Designing an antibody against a Methylobacterium GNAT family N-acetyltransferase

How can an antibody cover greasy side chains without stranding the charges beside them? This site on a Methylobacterium GNAT family N-acetyltransferase mixes aromatic rings, leucines and alanines with arginines and a glutamate, spread over helices and a loop. Burying hydrocarbon is generally favorable, but taking water away from a charge is costly unless a partner replaces it.

Target sequence: MTLDQLDTLRIVDDDVTAVVDAYLADPSCGPVGFGEGYRIDPALAVAGHPFADTLMRRSWAGDELRRAAVRAAVMLAVPERD

Starting antibody variable domains: VH: QVQLVQSGAEVKKPGASVKVSCKASGYTYTFYLMNWMRQAPGQGLEWMGWILNDPSLTKYADKFQGRVTFTLDTSISTAYMELSRLRSDDTAVYYCARDDGYFDDGLHYWGQGTLVTVSS VL: DVVMTQSPLSLPVTLGQPASISCRSSQSLVRPGVTNYLHWYLQKPGQSPQLLIYKVSNRASGVPDRFSGSGSGTDFTLKISRVEAEDVGVYYCMQSLELPFTFGQGTKLEIK

Structure prediction before any mutation:
Amino acid sequence: MTLDQLDTLRIVDDDVTAVVDAYLADPSCGPVGFGEGYRIDPALAVAGHPFADTLMRRSWAGDELRRAAVRAAVMLAVPERD
Amino acid sequence: QVQLVQSGAEVKKPGASVKVSCKASGYTYTFYLMNWMRQAPGQGLEWMGWILNDPSLTKYADKFQGRVTFTLDTSISTAYMELSRLRSDDTAVYYCARDDGYFDDGLHYWGQGTLVTVSS
Amino acid sequence: DVVMTQSPLSLPVTLGQPASISCRSSQSLVRPGVTNYLHWYLQKPGQSPQLLIYKVSNRASGVPDRFSGSGSGTDFTLKISRVEAEDVGVYYCMQSLELPFTFGQGTKLEIK
């Protein structure tokens, strides 16, 4: 893995965490800033994901598992330009 | 097609530990739960817990808490189950199994099983 | 823990005849807005378990339509409309509404 890949992964990871945190705090938060000049709507990402919404509905899904499901959905989203 | 291939049979003494591997093939490693079950000879199935692949998150059945550890090595698509302080009633076939990616809780893919014999 | 109780535990059947297996849970597997999380597995002699039916009535891929599941709440049934030689093995129900996931004790189906 190159230094560029490691830097890119770290940058994306921080921005993804911010999107996930915003959604978990308020699922109706709307589009959230992502990187420079981009936005992700986490509610749309979760709703469009084939399994994240299903997993979050489990009675045994705790907070950590719910966060992981939202993150998985956000990682598959396509950022939109501002 | 997803396939799960487990490590070979093991014979252990009481007090030892065993580590069973479960190698996945036929898919890109994605978001899923790998479950572990066991089946004592002539007995039914018992759920031991699951591991989520990313982030690594585990849930153990209370019966095994403190004796079992699940890990993943994503670089080789392999899940591990380690059971410590073995006793004779841990003699069983151990299975890995997972969903098909839709979290319907059906265990759609099973490994072939690993016999662990604990004899004094 | 949710206790799953199967009956019968031993089921000798004549080829071509129907078979029925009951599974009862110690508590309801229904929650508001949530499907019954009850699944059926077949373990053929010398093999790993294989999924037959998930969420009460959905057949897994490749499972013949002579297998059907029904039930709700605490009472669930697996039916085989016409038993074939390849259906021999032990049948297990499993609940996944609550942790730990729990299995019934198994029903051994044999051809008599």

All structures and outcomes here are computed rather than measured, with each mutation's effect inferred from how a model rates the predicted interface. Antibody residues are labelled heavy or light and numbered sequentially along each chain, and CDRs are the antibody's binding loops. Each candidate is made from, and compared with, the best design so far, called the parent.

1. Q: What happens when heavy L57R, heavy Y102G and light F101S come together?

A: Predicted affinity decreases sharply, and the antibody cannot be reliably placed. In the parent, heavy Leu57 lies against target Glu64 and Leu65, light Phe101 meets target Trp60, and heavy Tyr102 grazes target Phe51 and Thr54. Losing rings while adding a charge may spoil this packing, though the individual effects cannot be separated.

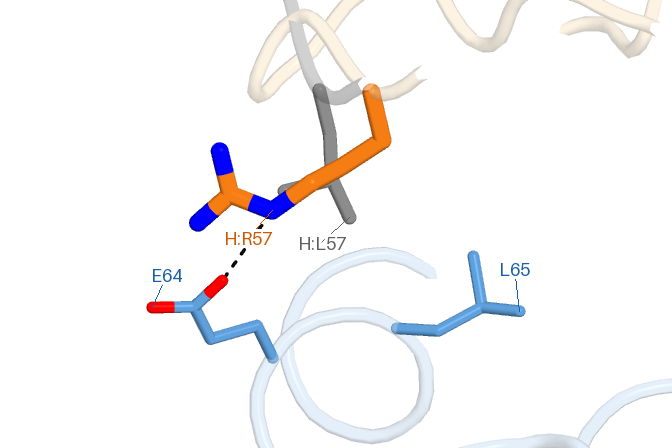
Heavy L57R is shown with the old side chain gray, the new one orange, and target Glu64 and Leu65 blue. Throughout, dashed lines are the polar contacts of just the one model drawn; only those that persist from model to model count as bonds in the text.

2. Q: How does heavy D105S, in CDR-H3, fare?

A: Predicted affinity is about unchanged, and the parent stays. Serine gives up the aspartate's salt bridge to target Arg58, while nearby contacts rearrange, including a new backbone hydrogen bond between light Ser96 and that arginine. The bridge appears either dispensable or compensated.

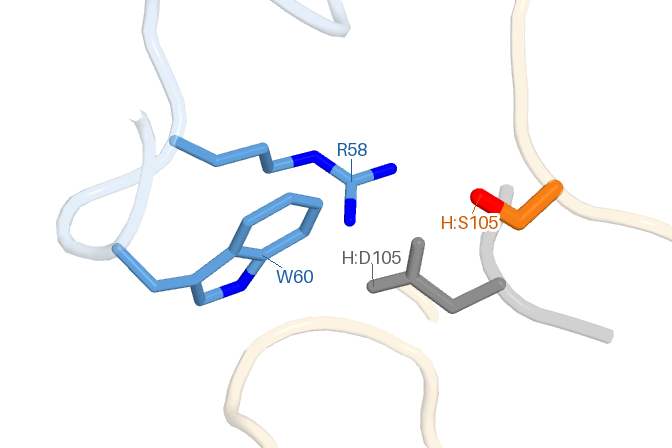
Heavy D105S is shown with target Arg58 and Trp60.

3. Q: What follows from heavy L33M, heavy G101I and light E98Y?

A: The candidate comes out far behind in the prediction, with no dependable binding geometry. Heavy Leu33 originally rests on target Trp60, which light Glu98 only brushes, and heavy Gly101 just reaches target Phe51. Isoleucine could crowd the glycine's space or restrict its backbone, but either accompanying mutation could also be responsible.

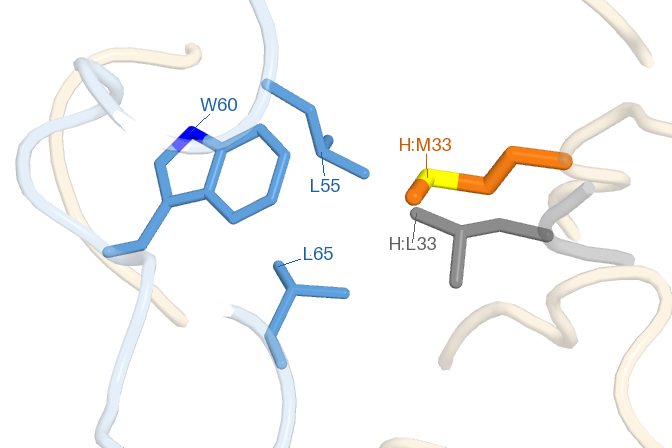
Heavy L33M appears with target Leu55, Trp60 and Leu65.

4. Q: What do heavy L52P in CDR-H2 and light S96R in CDR-L3 do?

A: They are predicted to destabilize the complex greatly, leaving its arrangement uncertain. The parent's heavy Leu52 contacts target Leu65, and light Ser96 makes a backbone hydrogen bond with target Trp60. Proline may distort its loop, while arginine may bring unwelcome bulk and positive charge near target Arg58.

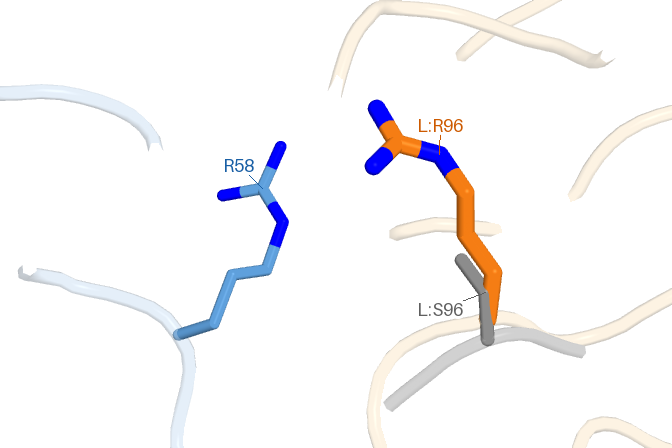
Light S96R is laid onto the parent's pose, with target Arg58 drawn.

5. Q: What is the effect of light L99I, in CDR-L3?

A: The candidate is predicted to bind worse. Both side chains press against target Trp60, so the contacts do not explain the loss. Isoleucine branches closer to the backbone and may simply fit less comfortably.

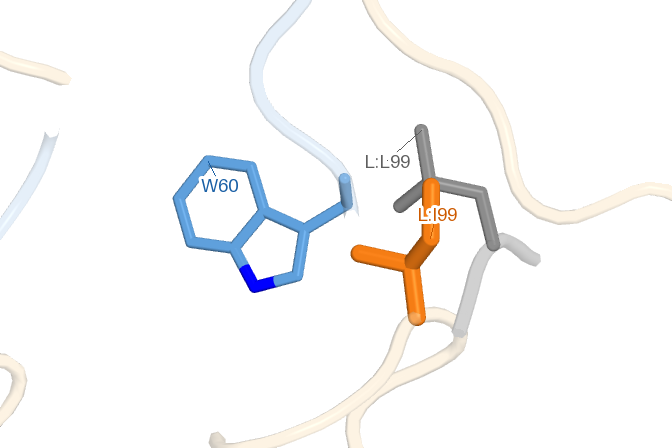
Light L99I is shown beside target Trp60.

6. Q: How do heavy L57W, heavy Y102T and light L97V fare together?

A: Predicted affinity falls steeply, and no trustworthy pose emerges. Tryptophan may be too large where heavy Leu57 meets target Glu64 and Leu65. The candidate also removes the ring of heavy Tyr102 and alters light Leu97, which has a backbone hydrogen bond with target Ser59, so the cause remains open.

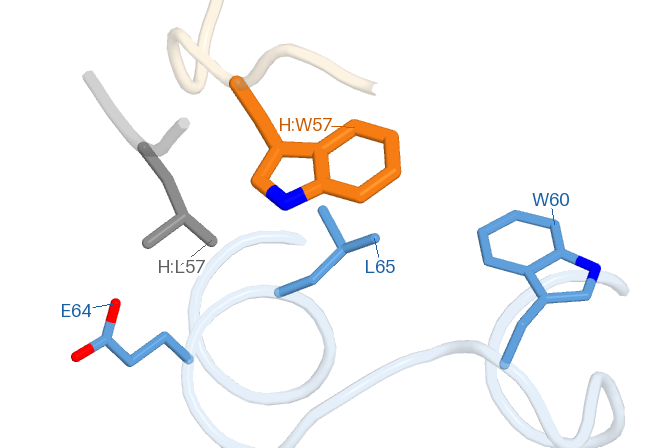
Heavy L57W appears with target Trp60, Glu64 and Leu65.

7. Q: What comes of pairing heavy L33N with heavy F103Y?

A: This candidate is predicted to bind far worse, and its contacts cannot be assigned. In the parent, heavy Leu33 touches target Trp60, and heavy Phe103 covers target Phe51 and Leu55. Both mutations introduce polar groups at greasy contacts, where they might lose water without finding hydrogen bond partners.

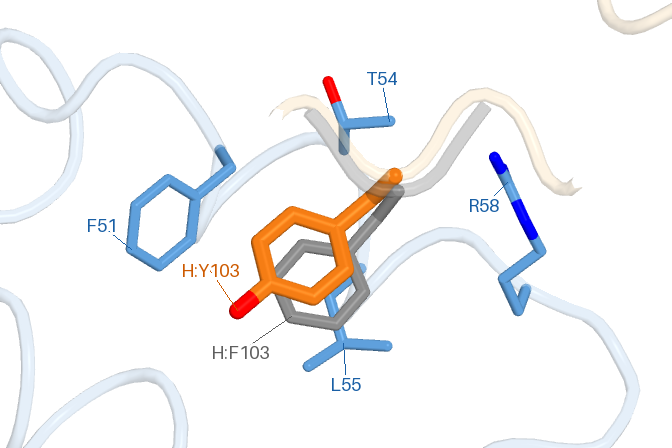
Heavy F103Y is overlaid on the parent's pose, with target Phe51, Thr54, Leu55 and Arg58.

8. Q: What happens with light Y37H and light L99H?

A: The candidate comes out about level in the prediction and is not kept. In CDR-L1, light His37 loses the tyrosine's packing and hydrogen bond with target Arg58, whereas light His99 maintains contact with target Trp60. The tyrosine seems replaceable, although the mutations could offset each other.

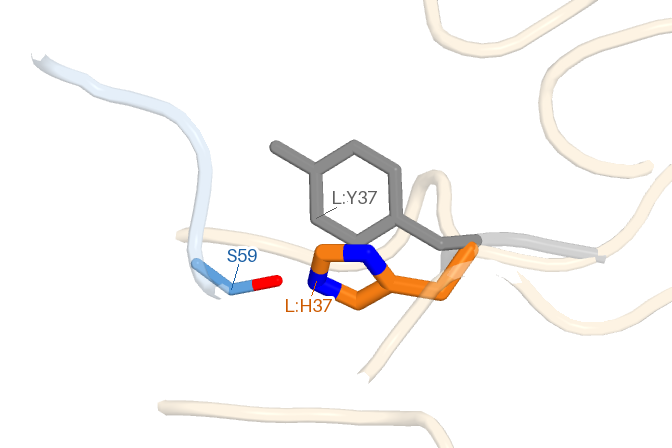
Light Y37H is shown with target Ser59, the parent laid onto the new pose.

9. Q: How does the combination of heavy L57N, heavy Y102P and light F101Q do?

A: It is predicted to destabilize the complex severely, with no clear docking position. Polar amides replace the hydrophobic side chains that meet target Leu65 and Trp60, and proline constrains CDR-H3. Any of these could undermine the fit.

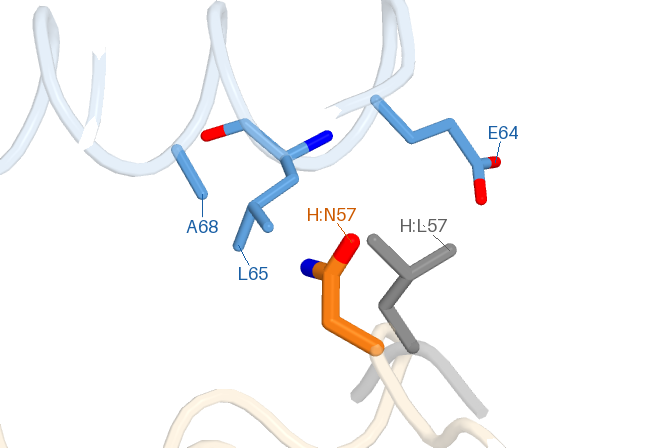
Heavy L57N appears with target Glu64, Leu65 and Ala68.

10. Q: What does heavy L52Y do alone?

A: Predicted affinity holds roughly steady, so the parent remains. Tyrosine keeps the leucine's contact with target Leu65 and also reaches target Phe51 and Ala68, but heavy Phe31 loses its hold on that alanine. The larger ring may redistribute packing more than improve it.

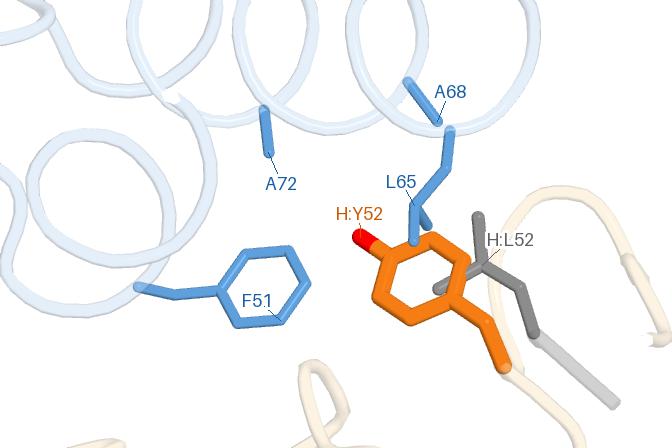
Heavy L52Y is shown with target Phe51, Leu65, Ala68 and Ala72.

11. Q: What is the effect of heavy L57I, in CDR-H2?

A: Predicted affinity increases, and this candidate becomes the parent. Leucine contacts target Glu64 and Leu65, while isoleucine here retains only the glutamate. The contacts offer no explanation for the gain, though branching nearer the backbone might suit this loop's shape.

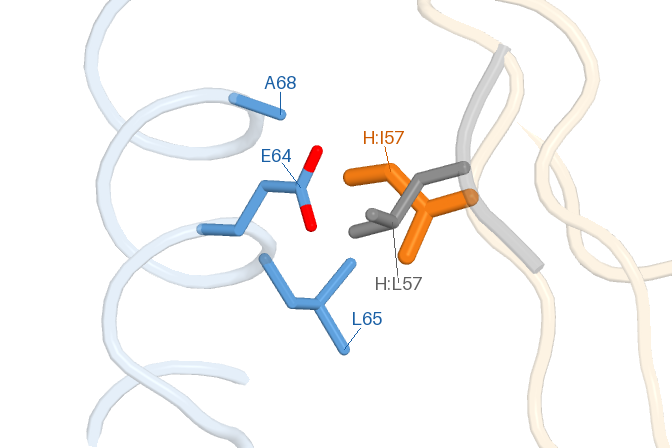
Heavy L57I appears with target Glu64, Leu65 and Ala68.

12. Q: How do heavy L33I and light L99Y fare together?

A: They fall far behind in the prediction, which yields no reliable complex. Both original leucines lie against target Trp60. Changing the branching of one and enlarging the other plausibly disrupts the fit around that ring.

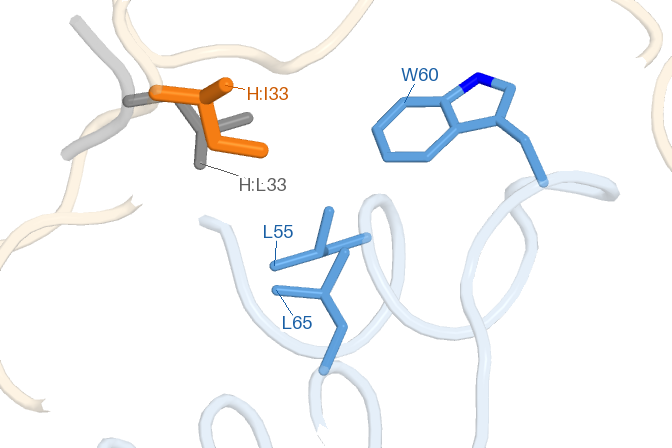
Heavy L33I is shown with target Leu55, Trp60 and Leu65.

13. Q: What follows from heavy I57L, heavy F103G and light V34D?

A: The candidate is predicted to bind about as well as the parent, which stays. The restored heavy Leu57 still meets target Glu64. Heavy Gly103 gives up packing against target Phe51 and Leu55, merely skimming Phe51 and Thr54, while light Asp34 comes just within reach of target Arg57. The phenylalanine appears dispensable in this combination, perhaps because the added acid compensates.

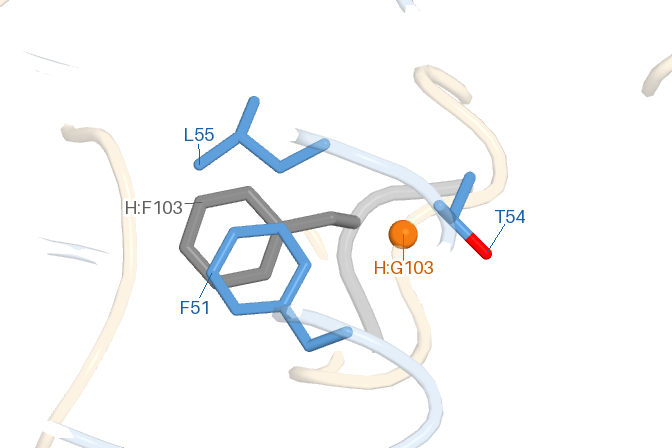
Heavy F103G appears with target Phe51, Thr54 and Leu55.

14. Q: What does heavy I57R do alone?

A: Predicted affinity drops greatly, and the antibody's placement becomes uncertain. Isoleucine rests against target Glu64, so arginine might look like a natural salt bridge partner. The result suggests that this position instead favors compact hydrocarbon, and that arginine could have sufficed to set back the first candidate.

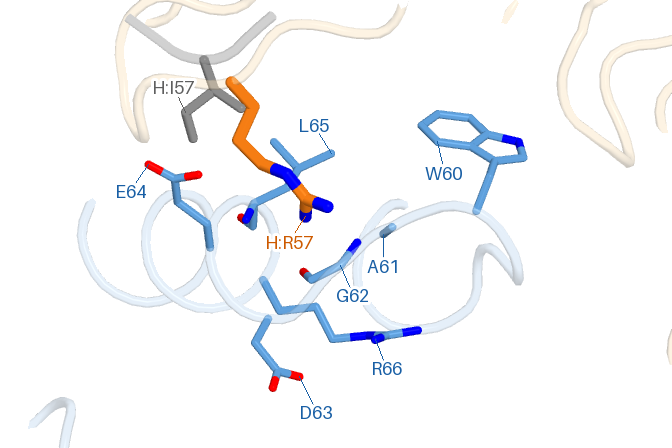
Heavy I57R is laid onto the parent's pose, with target residues Trp60 through Arg66.

15. Q: What comes of pairing heavy F31N in CDR-H1 with heavy F103L?

A: The pair is predicted to stabilize the complex, and both mutations are carried forward. Heavy Asn31 keeps target Phe51 but gives up target Leu55, Ala68, Ala69 and Ala72. Heavy Leu103 preserves packing with target Phe51 and Leu55 and adds backbone hydrogen bonds with target Thr54 and Arg58. Target Phe51 also gains contact with heavy Leu52 and a hydrogen bond from its backbone to that of heavy Gly101, while heavy Tyr102 settles against target Pro50. The heavy Asp105 salt bridge to target Arg58 and the light Leu97 bond to target Ser59 disappear. Smaller side chains may let CDR-H3 seat more closely, but neither mutation can take sole credit.

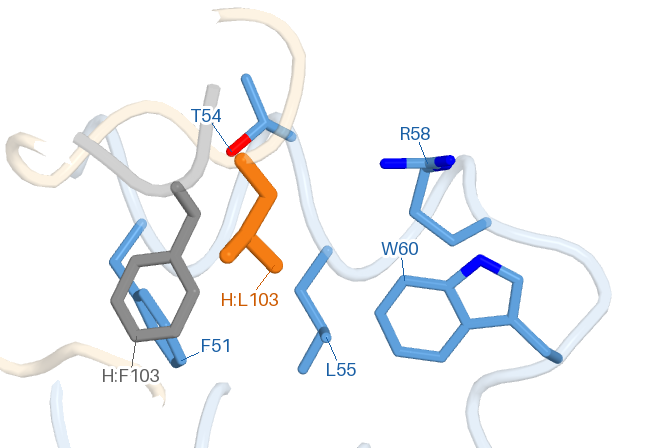
Heavy F103L is shown with target Phe51, Thr54, Leu55, Arg58 and Trp60.

16. Q: How does light G33D, in CDR-L1, fare?

A: Predicted affinity hardly moves, and the parent is retained. Glycine has no persistent target contact, and aspartate only brushes target Arg57. Such a glancing approach between opposite charges probably contributes little.

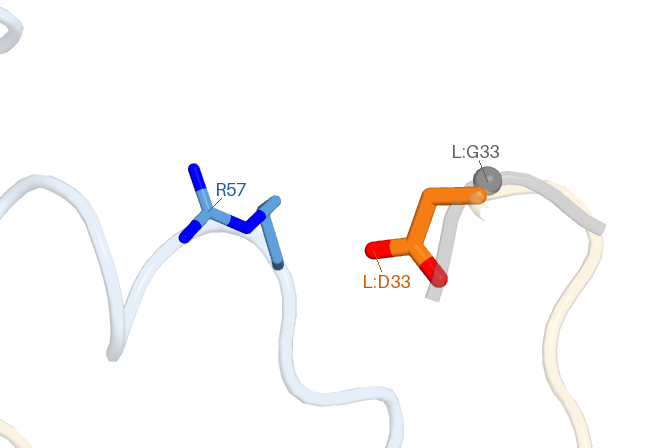
Light G33D appears with target Arg57.

17. Q: What happens when light R31N, light G33D and light Y37D come together?

A: The candidate is predicted to bind better and becomes the parent. Light Asp37 forms a salt bridge with target Arg58, where tyrosine offered only packing. Light Asn31 and Asp33 graze target Arg57 from positions that had no stable contact. Heavy Tyr102 gains packing with target Thr54, and light Ser96 loses a backbone hydrogen bond with target Arg58. Removing a positive charge and adding acids plausibly suits these target arginines. Since G33D alone makes little difference, the gain probably involves the other mutations, whose shares are unknown.

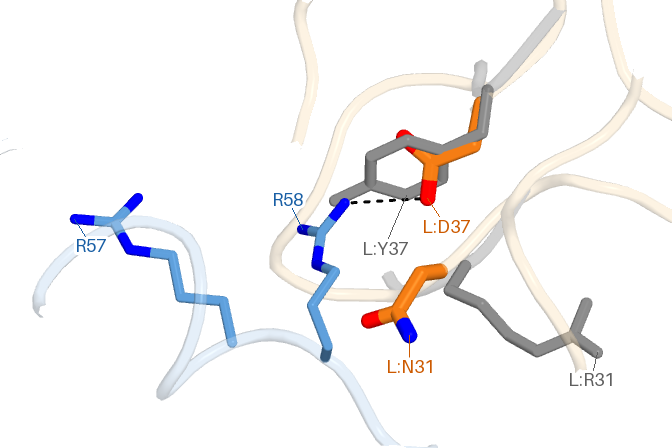
Light Y37D and R31N are shown with target Arg57 and Arg58.

This last candidate is the best overall and is predicted to bind far better than the starting antibody, with a confidently modelled interface. It carries heavy F31N, L57I and F103L, together with light R31N, G33D and Y37D.

Final sequence: VH: QVQLVQSGAEVKKPGASVKVSCKASGYTYTNYLMNWMRQAPGQGLEWMGWILNDPSITKYADKFQGRVTFTLDTSISTAYMELSRLRSDDTAVYYCARDDGYLDDGLHYWGQGTLVTVSS VL: DVVMTQSPLSLPVTLGQPASISCRSSQSLVNPDVTNDLHWYLQKPGQSPQLLIYKVSNRASGVPDRFSGSGSGTDFTLKISRVEAEDVGVYYCMQSLELPFTFGQGTKLEIK

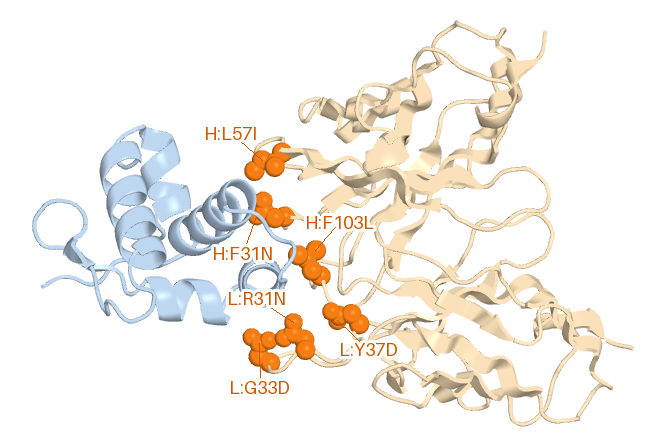
The whole final complex is shown with the target pale blue, the antibody pale orange, and side chains that differ from the start as orange spheres.

What does this target want from a binder? The predictions favor a closely fitted hydrophobic center. Heavy Leu33 and Trp50 and light Leu99 and Phe101 surround target Trp60, with light Ser96 supplying a backbone hydrogen bond. Heavy Trp50, Leu52 and Ile57 cover target Leu65, and isoleucine is the preferred side chain among those tried at heavy position 57.

Around target Phe51, Thr54 and Leu55, the predictions favor heavy Asn31 paired with Leu103 over the original phenylalanines, accompanied by backbone hydrogen bonding along CDR-H3. Facing target Arg57 and Arg58, they favor a more acidic CDR-L1, with light Asp37 providing the salt bridge.

The clearest things to avoid are arginine at heavy position 57 and isoleucine at light position 99, each of which lowers predicted affinity alone. Replacing heavy Leu33 or light Phe101, or introducing proline at heavy position 52 or 102, also looks risky, although that evidence comes only from combined mutations.